# An antibody Fv against an antibiotic biosynthesis monooxygenase

The target was an antibiotic biosynthesis monooxygenase from Actinomycetes, or possibly one domain of it. The site was a largely helical surface with adjoining loop and strand residues.

Target sequence: MAFIQIIDYRTDCPEEVDRVLTEWINASAGRRTATRTRVCRDRDDPTHYMEILEFDSYDDAVVNSELTMTNATHEAFVPLCTEGPHFINLDVMRDESW

Starting Fv: VH: QVQLQESGPGLVKPSETLSLTCTVSGFSVSYASWHWVRQAPGKGLEWLGVIFADEITIYNTPFTSRLTISVDTSKNQFSLKLSSVTAADTAVYYCARLPGIGGTHWGQGTLVTVSS VL: EIVLTQSPDFQSVTPKEKVTITCRASQSVKYELHWYQQKPDQSPKLLIKHVKTLESGIPSRFSGSGSGTDFTLTINSLEAEDAATYYCQQDLDDPVTFGQGTKLEIK

Predicted starting complex, target first:
Amino acid sequence: MAFIQIIDYRTDCPEEVDRVLTEWINASAGRRTATRTRVCRDRDDPTHYMEILEFDSYDDAVVNSELTMTNATHEAFVPLCTEGPHFINLDVMRDESW
Amino acid sequence: QVQLQESGPGLVKPSETLSLTCTVSGFSVSYASWHWVRQAPGKGLEWLGVIFADEITIYNTPFTSRLTISVDTSKNQFSLKLSSVTAADTAVYYCARLPGIGGTHWGQGTLVTVSS
Amino acid sequence: EIVLTQSPDFQSVTPKEKVTITCRASQSVKYELHWYQQKPDQSPKLLIKHVKTLESGIPSRFSGSGSGTDFTLTINSLEAEDAATYYCQQDLDDPVTFGQGTKLEIK
Repeated sequence: MAFIQIIDYRTDCPEEVDRVLTEWINASAGRRTATRTRVCRDRDDPTHYMEILEFDSYDDAVVNSELTMTNATHEAFVPLCTEGPHFINLDVMRDESW
Repeated sequence: QVQLQESGPGLVKPSETLSLTCTVSGFSVSYASWHWVRQAPGKGLEWLGVIFADEITIYNTPFTSRLTISVDTSKNQFSLKLSSVTAADTAVYYCARLPGIGGTHWGQGTLVTVSS
Repeated sequence: EIVLTQSPDFQSVTPKEKVTITCRASQSVKYELHWYQQKPDQSPKLLIKHVKTLESGIPSRFSGSGSGTDFTLTINSLEAEDAATYYCQQDLDDPVTFGQGTKLEIK
């Protein structure tokens, strides 16, 4: 069952957050189990962001969260947040493509 | 149901190596990070280290020269070796999975006494 | 290393009272603060994860609050079975650290 994690956060330093994500992308190549990520900014609040990560399964998401570079990224990311991060873990119940 | 169980000798002589194994059931050892935590009699909890799902380890600073954590995927186990032990290493040793996206689980704990 | 300092070290309490235990971090841990209960000869039991999220099967009389450096565990209407030692734990930064513990006894 496909799985989505949403990371809900606020930041005043989005360029620093972007650098942290870029470092994770480079360091996790060949090891990460995430299949896609999208960083989104709230249209009504420019300090509010959501990162949407996709995985083939919950088990894959657990493996990804337990990698060394993911842990290091989390440690660097959290101090950059003025609110959160809050993690929302979702099973995909319906998946449509056009 | 995920269960963790420590095993190993309860008595170790000073200067020797303390060796413990944690057997994981109901879950693949390859899918999580695994921790060792100890508690000296009457004292608080002390984190020793972790082995991540990619088998990289991080050890608490006092133990970096003496501690080895490893995984045996064929037996679904992870293990701890602590070299050059002294009486100060007498404690209950716990294997654990700490809070994260997966569940949290602790073994029952095993007392290891360092004595001549 | 992030040091967690709990207060009080020990408290003797009467059943049905409200009890608060505090945990202060030497630097911000944001929301990466968890609470455990440990009874004699038992392994630690997770009560609350990420400051305020109650673990499955834990009675609703337990609650957590705080953020950053100051956190509180509250037991509303203490039960006799709540006599135990309580620990806070952070995992924002390596190494993982625990508070020194707070022992609760029932009068």

Residues are numbered sequentially along each chain, not by an antibody scheme. All structures and outcomes were computed, and none was measured in an assay. Each candidate was made from and compared with the parent, the best design up to that point.

## The helical face and its rim

Predicted binding strength for heavy-chain I56Y/light-chain Y31S was lower than for the parent. Heavy-chain Ile56 had rested against target Thr68, and light-chain Tyr31 against target Gly84 and His86. The candidate could not be placed reliably on the target, so its contacts offered no explanation, and neither mutation could be blamed alone. Both were dropped.

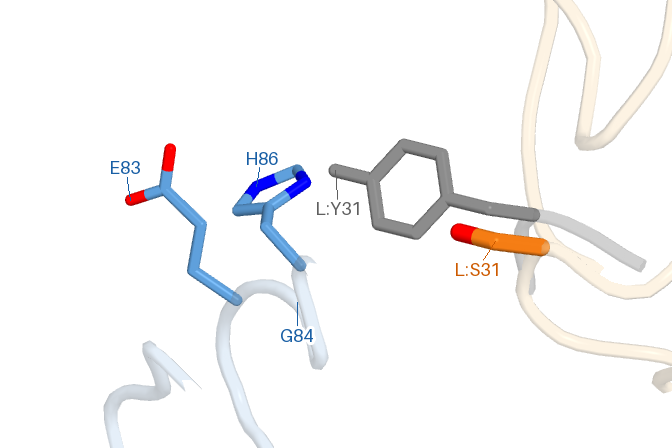
Light-chain Y31S is shown near target Glu83, Gly84 and His86, with the old side chain gray, the new one orange and target residues blue. These views use one predicted model apiece and draw its polar contacts as dashes; the text counts only contacts that most of the models share.

With heavy-chain I101L, the complex was predicted to be more stable. This CDR-H3 residue kept its backbone hydrogen bond to target Tyr58 and its packing against Ala61, Val62 and Ser65, and now also packed against Tyr58 and Asn89. Heavy-chain Tyr31 gained contact with target Asp59. Leucine branches farther from the backbone than isoleucine, which probably suited this surface better. The candidate became the parent.

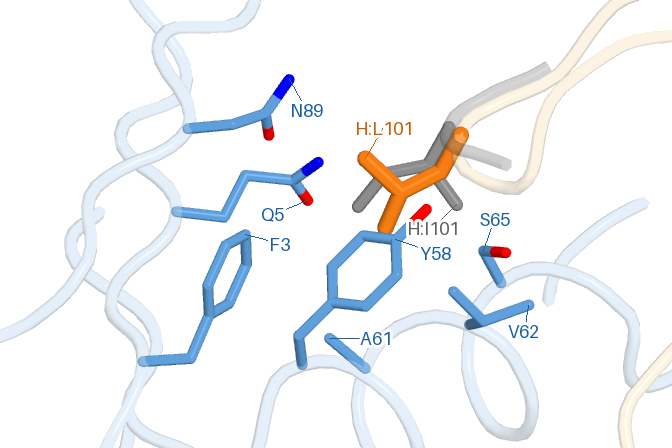
Heavy-chain I101L is shown among target Tyr58, Ala61, Val62, Ser65 and Asn89.

The binding prediction for light-chain E32T was essentially no change. Glu32 in CDR-L1 had hydrogen-bonded to target His74, which threonine only grazed. Light-chain Tyr31 took up a hydrogen bond and packing with His74, perhaps compensating, and traded target Gly84 for Pro85. The parent kept Glu32.

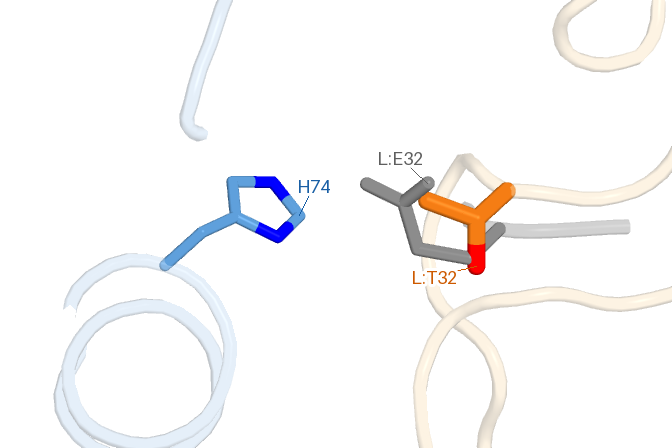
Light-chain E32T is shown beside target His74.

## Around target Asp60, Val78 and Val62

Heavy-chain Y31R gave a stronger predicted binder than the parent. Tyrosine at this CDR-H1 position had lain against target Asp59 and Val63. Arginine preserved the Val63 contact, hydrogen-bonded to the Asp59 backbone and formed a salt bridge with Asp60. Its long stem and positive tip apparently suited a spot where nonpolar and acidic residues sat together. Arg31 was carried forward.

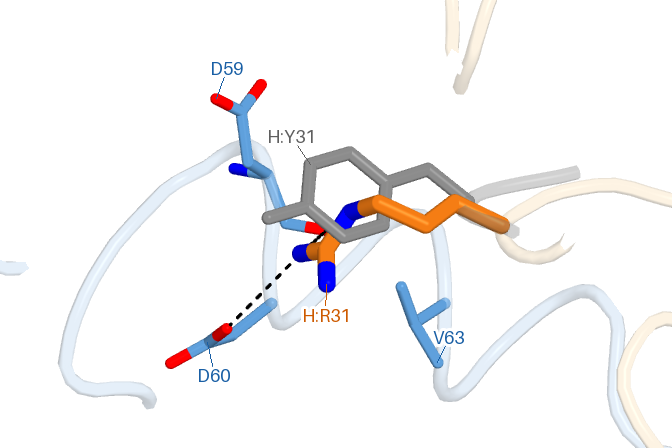
Heavy-chain Y31R is shown with target Asp59, Asp60 and Val63.

Modelled binding strength for light-chain K30Y/D93S was higher than for the parent. Lys30 had touched target Val78 and hydrogen-bonded to the Cys81 backbone, whereas Tyr30 covered Val78 and Pro79. In CDR-L3, Asp93 had held a negative charge near target Glu75. Serine packed there without that charge, and light-chain Asp94 no longer lay close to Glu75 either. Light-chain Tyr31 also gained a hydrogen bond to target His74 and exchanged His86 for Val78 and Pro85. Better packing and less repulsion may both have helped, and the two mutations were kept together.

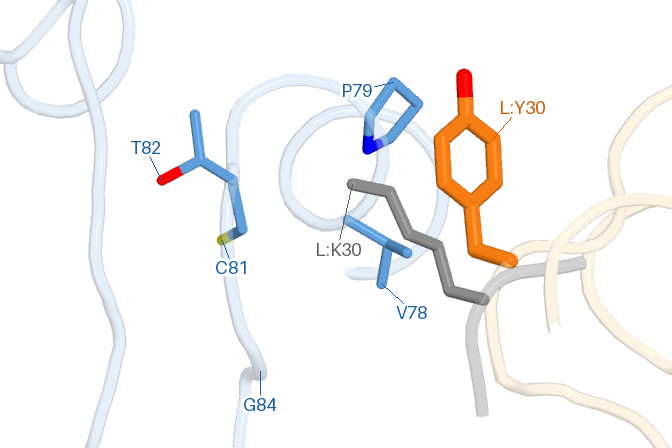
Light-chain K30Y is shown near target Val78, Pro79 and Cys81.

Once the binder acquired heavy-chain G102K, the complex was expected to be far less stable. Gly102 in CDR-H3 had only brushed target Tyr58, Val62 and Glu66, while lysine packed against Val62. The contacts did not explain so large a loss, though the loop may have needed glycine's small size or backbone freedom. Glycine stayed.

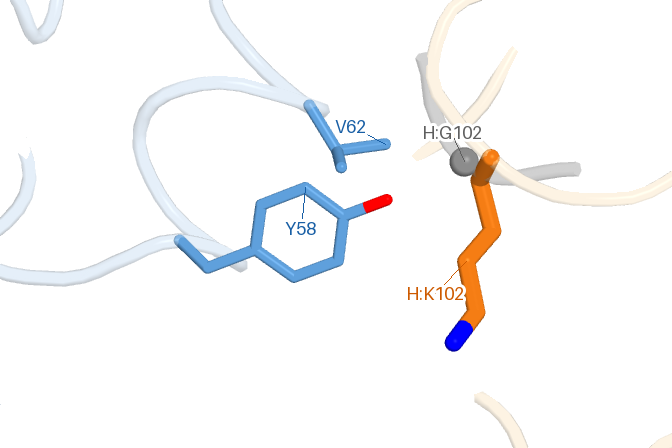
Heavy-chain G102K is shown beside target Tyr58 and Val62.

## The CDR-H1 and CDR-L1 contacts

The computed verdict on binding for heavy-chain R31I/light-chain E32L was no clear change. Heavy-chain Ile31 touched target Asp59 and Val63 but lacked arginine's salt bridge and hydrogen bond. Light-chain Leu32 replaced the hydrogen bond to target His74 with packing. This candidate alone could not distinguish two neutral mutations from two that cancelled, and neither was adopted.

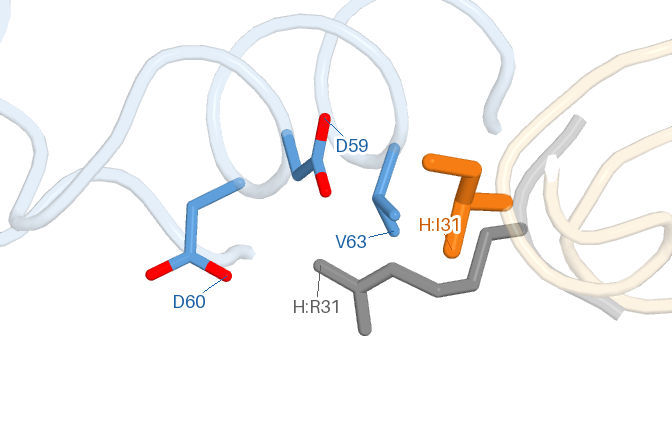
Heavy-chain R31I, one of the paired mutations, is shown with target Asp59, Asp60 and Val63.

The Fv with light-chain Y30I was a far weaker predicted binder than the parent. Isoleucine held on to target Val78 but lost Pro79. Light-chain Tyr31 lost its hydrogen bond to target His74 and its contact with Val78, and light-chain Asp94 again sat near target Glu75. The ring at position 30 therefore seemed to help seat the light-chain loops as well as cover the helix. Tyr30 was retained.

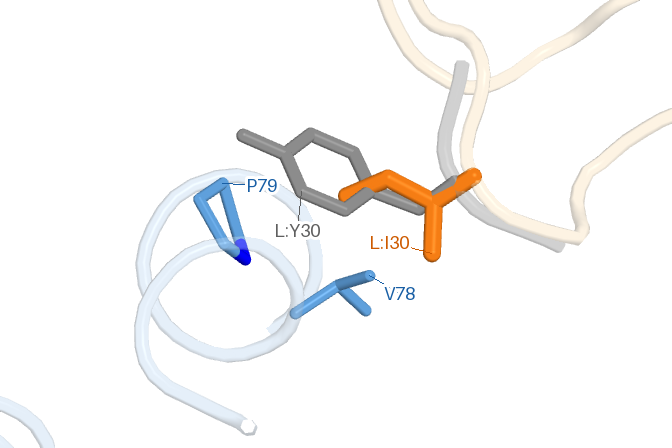
Light-chain Y30I is shown against target Val78 and Pro79.

Predicted binding strength for heavy-chain R31I alone was lower than for the parent. Isoleucine again touched target Asp59 and Val63, giving up the Asp60 salt bridge and the bond to the Asp59 backbone, which probably accounted for the loss. By comparison, light-chain E32L may have offset this cost in the earlier pair, although it was never tried alone. The parent stood.

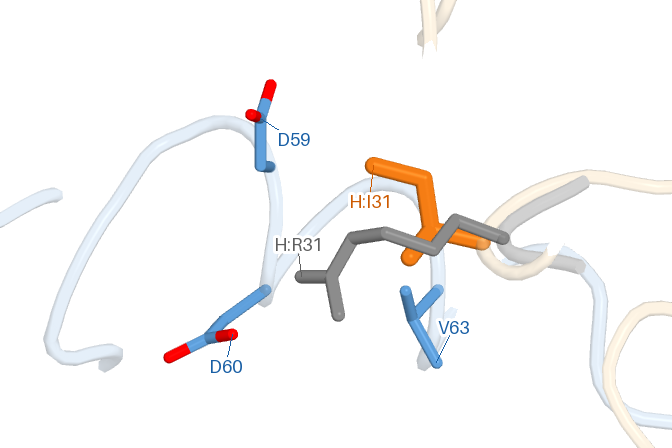
Heavy-chain R31I is shown as a single mutation near target Asp59, Asp60 and Val63.

With light-chain Y31G, the modelled complex was about as stable as before. Tyrosine had hydrogen-bonded to target His74 and packed against His74, Val78 and Pro85, whereas glycine made no lasting contact. The ring's partners had shifted from one candidate to another, so its contacts may have been loose and worth little. The mutation was not taken up.

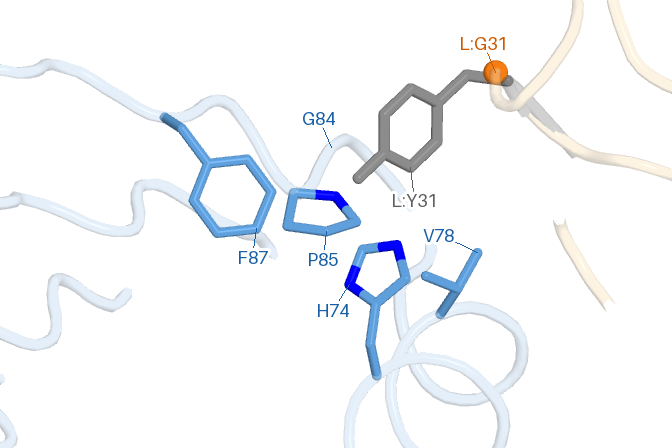
Light-chain Y31G is shown near target His74, Val78 and Pro85.

The binding prediction for heavy-chain R31V was a loss. Valine retained only the contact with target Val63. Like tyrosine and isoleucine, it could not pair a charge with Asp60, which supported the inference that arginine's advantage lay in its polar tip. Arg31 remained.

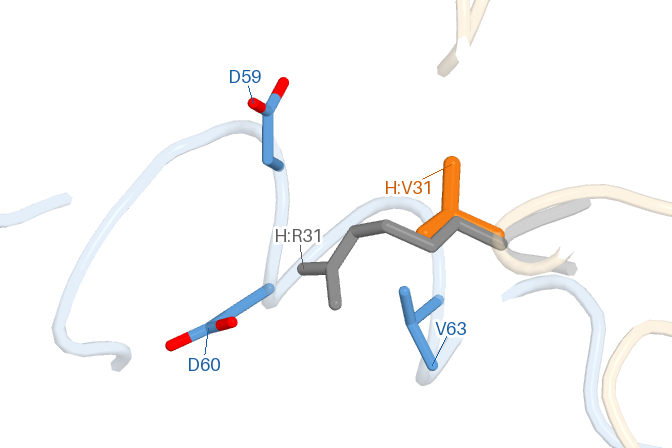
Heavy-chain R31V is shown with target Asp59, Asp60 and Val63.

## The target stretch from Glu66 to Glu75

Heavy-chain D54A made a much weaker predicted binder than the parent. Asp54 in CDR-H2 had hydrogen-bonded to both the backbone and side chain of target Thr68, while nestling against target Arg31, Leu67 and Thr68. Alanine made no persistent contact. Heavy-chain Ala53 also lost its backbone bond and packing with target Glu66, and light-chain Tyr31 lost its bond to His74. A new contact between heavy-chain Phe27 and target Val62 evidently did not make up for this. Aspartate appeared to anchor its loop, and it was kept.

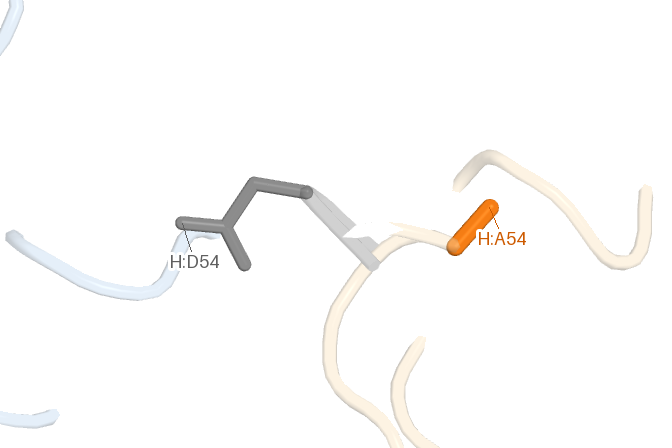
Heavy-chain D54A is shown with the old binder laid onto the new pose and no target residue close enough to draw.

Computed binding strength for light-chain D94L was higher than for the parent. Asp94 had made no steady contact, and leucine only skimmed target Asn71. However, light-chain Ser93 gained a hydrogen bond to target Glu75, while light-chain Tyr31 lost its His74 bond and its packing with Val78 and Pro85. Removing an acid from a loop facing Glu75 may have mattered more than leucine's own contact. This candidate became the parent.

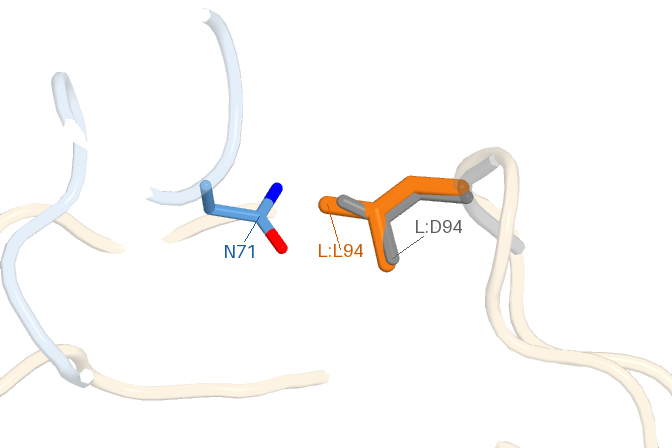
Light-chain D94L is shown near target Asn71.

On acquiring heavy-chain F52L, the complex was predicted to become much less stable. The CDR-H2 phenylalanine had spanned target Leu67, Thr68 and Asn71, but leucine reached only Thr68. Heavy-chain Ser33 switched a hydrogen bond from the side chain of target Glu66 to its backbone, and light-chain Ser93 lost its bond to Glu75. Light-chain Tyr31 regained its His74 bond and Val78 contact without rescuing the result. The broad ring probably supplied coverage that leucine could not, and Phe52 stayed.

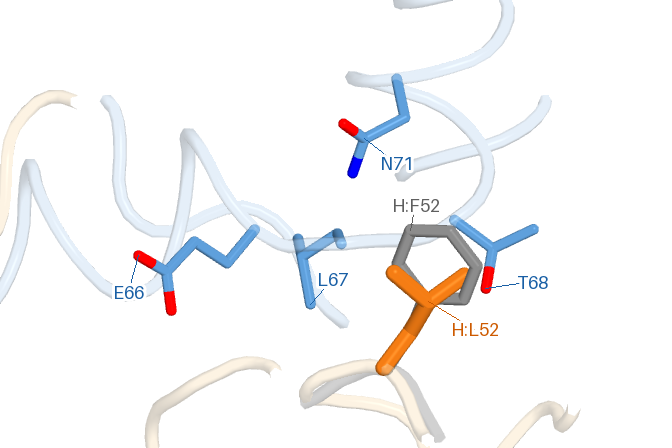
Heavy-chain F52L is shown with target Glu66, Leu67, Thr68 and Asn71.

The computed verdict on binding for heavy-chain S33N was a loss. Ser33 in CDR-H1 had hydrogen-bonded to target Glu66 through both its backbone and its hydroxyl. Asparagine kept the backbone bond but otherwise only leaned against Glu66, perhaps because it was too long to reproduce serine's geometry. Serine was retained.

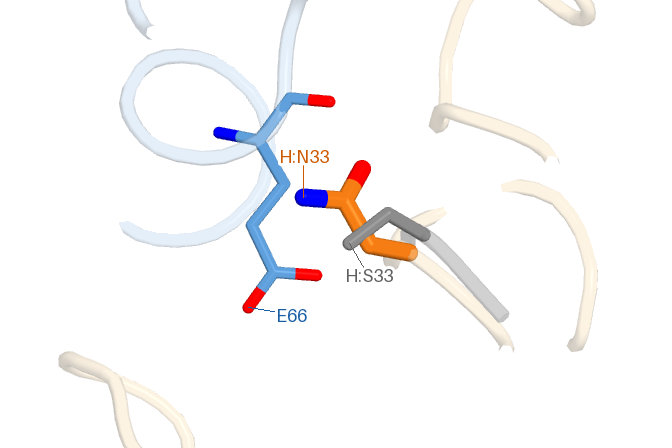
Heavy-chain S33N is shown beside target Glu66.

## The interface as a whole

The best design carried heavy-chain Y31R/I101L and light-chain K30Y/D93S/D94L, and its predicted binding was far better than that of the starting Fv.

Final Fv: VH: QVQLQESGPGLVKPSETLSLTCTVSGFSVSRASWHWVRQAPGKGLEWLGVIFADEITIYNTPFTSRLTISVDTSKNQFSLKLSSVTAADTAVYYCARLPGLGGTHWGQGTLVTVSS VL: EIVLTQSPDFQSVTPKEKVTITCRASQSVYYELHWYQQKPDQSPKLLIKHVKTLESGIPSRFSGSGSGTDFTLTINSLEAEDAATYYCQQDLSLPVTFGQGTKLEIK

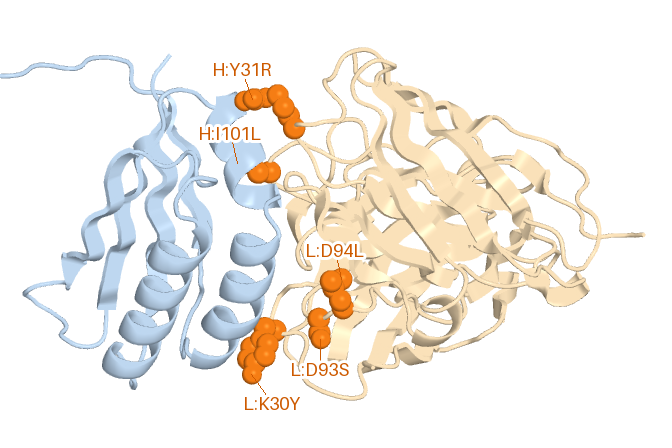
The final complex is shown with the target pale blue, the binder pale orange and the side chains that differ from the start as orange spheres.

On the heavy chain, the predictions favored a precise fit around target Glu66 to Thr68: a small hydroxyl at 33, an aromatic ring at 52 and a hydrogen-bonding aspartate at 54. Heavy-chain Ala53 and Arg97 also engaged Glu66, through a backbone bond and a salt bridge respectively, but were never varied. Along the neighboring helix, the predictions favored arginine at heavy-chain 31 opposite target Asp60, leucine at 101 and glycine at 102.

On the light chain, they favored tyrosine at 30 over target Val78 and Pro79, and uncharged residues at 93 and 94 near Glu75. Light-chain positions 31 and 32 appeared more tolerant. The changes to avoid were placing acids near target Glu75, replacing the rings at heavy-chain 52 or light-chain 30 with aliphatic side chains, giving up the polar contacts at heavy-chain 31, 33 or 54, and putting a long, charged residue at heavy-chain 102.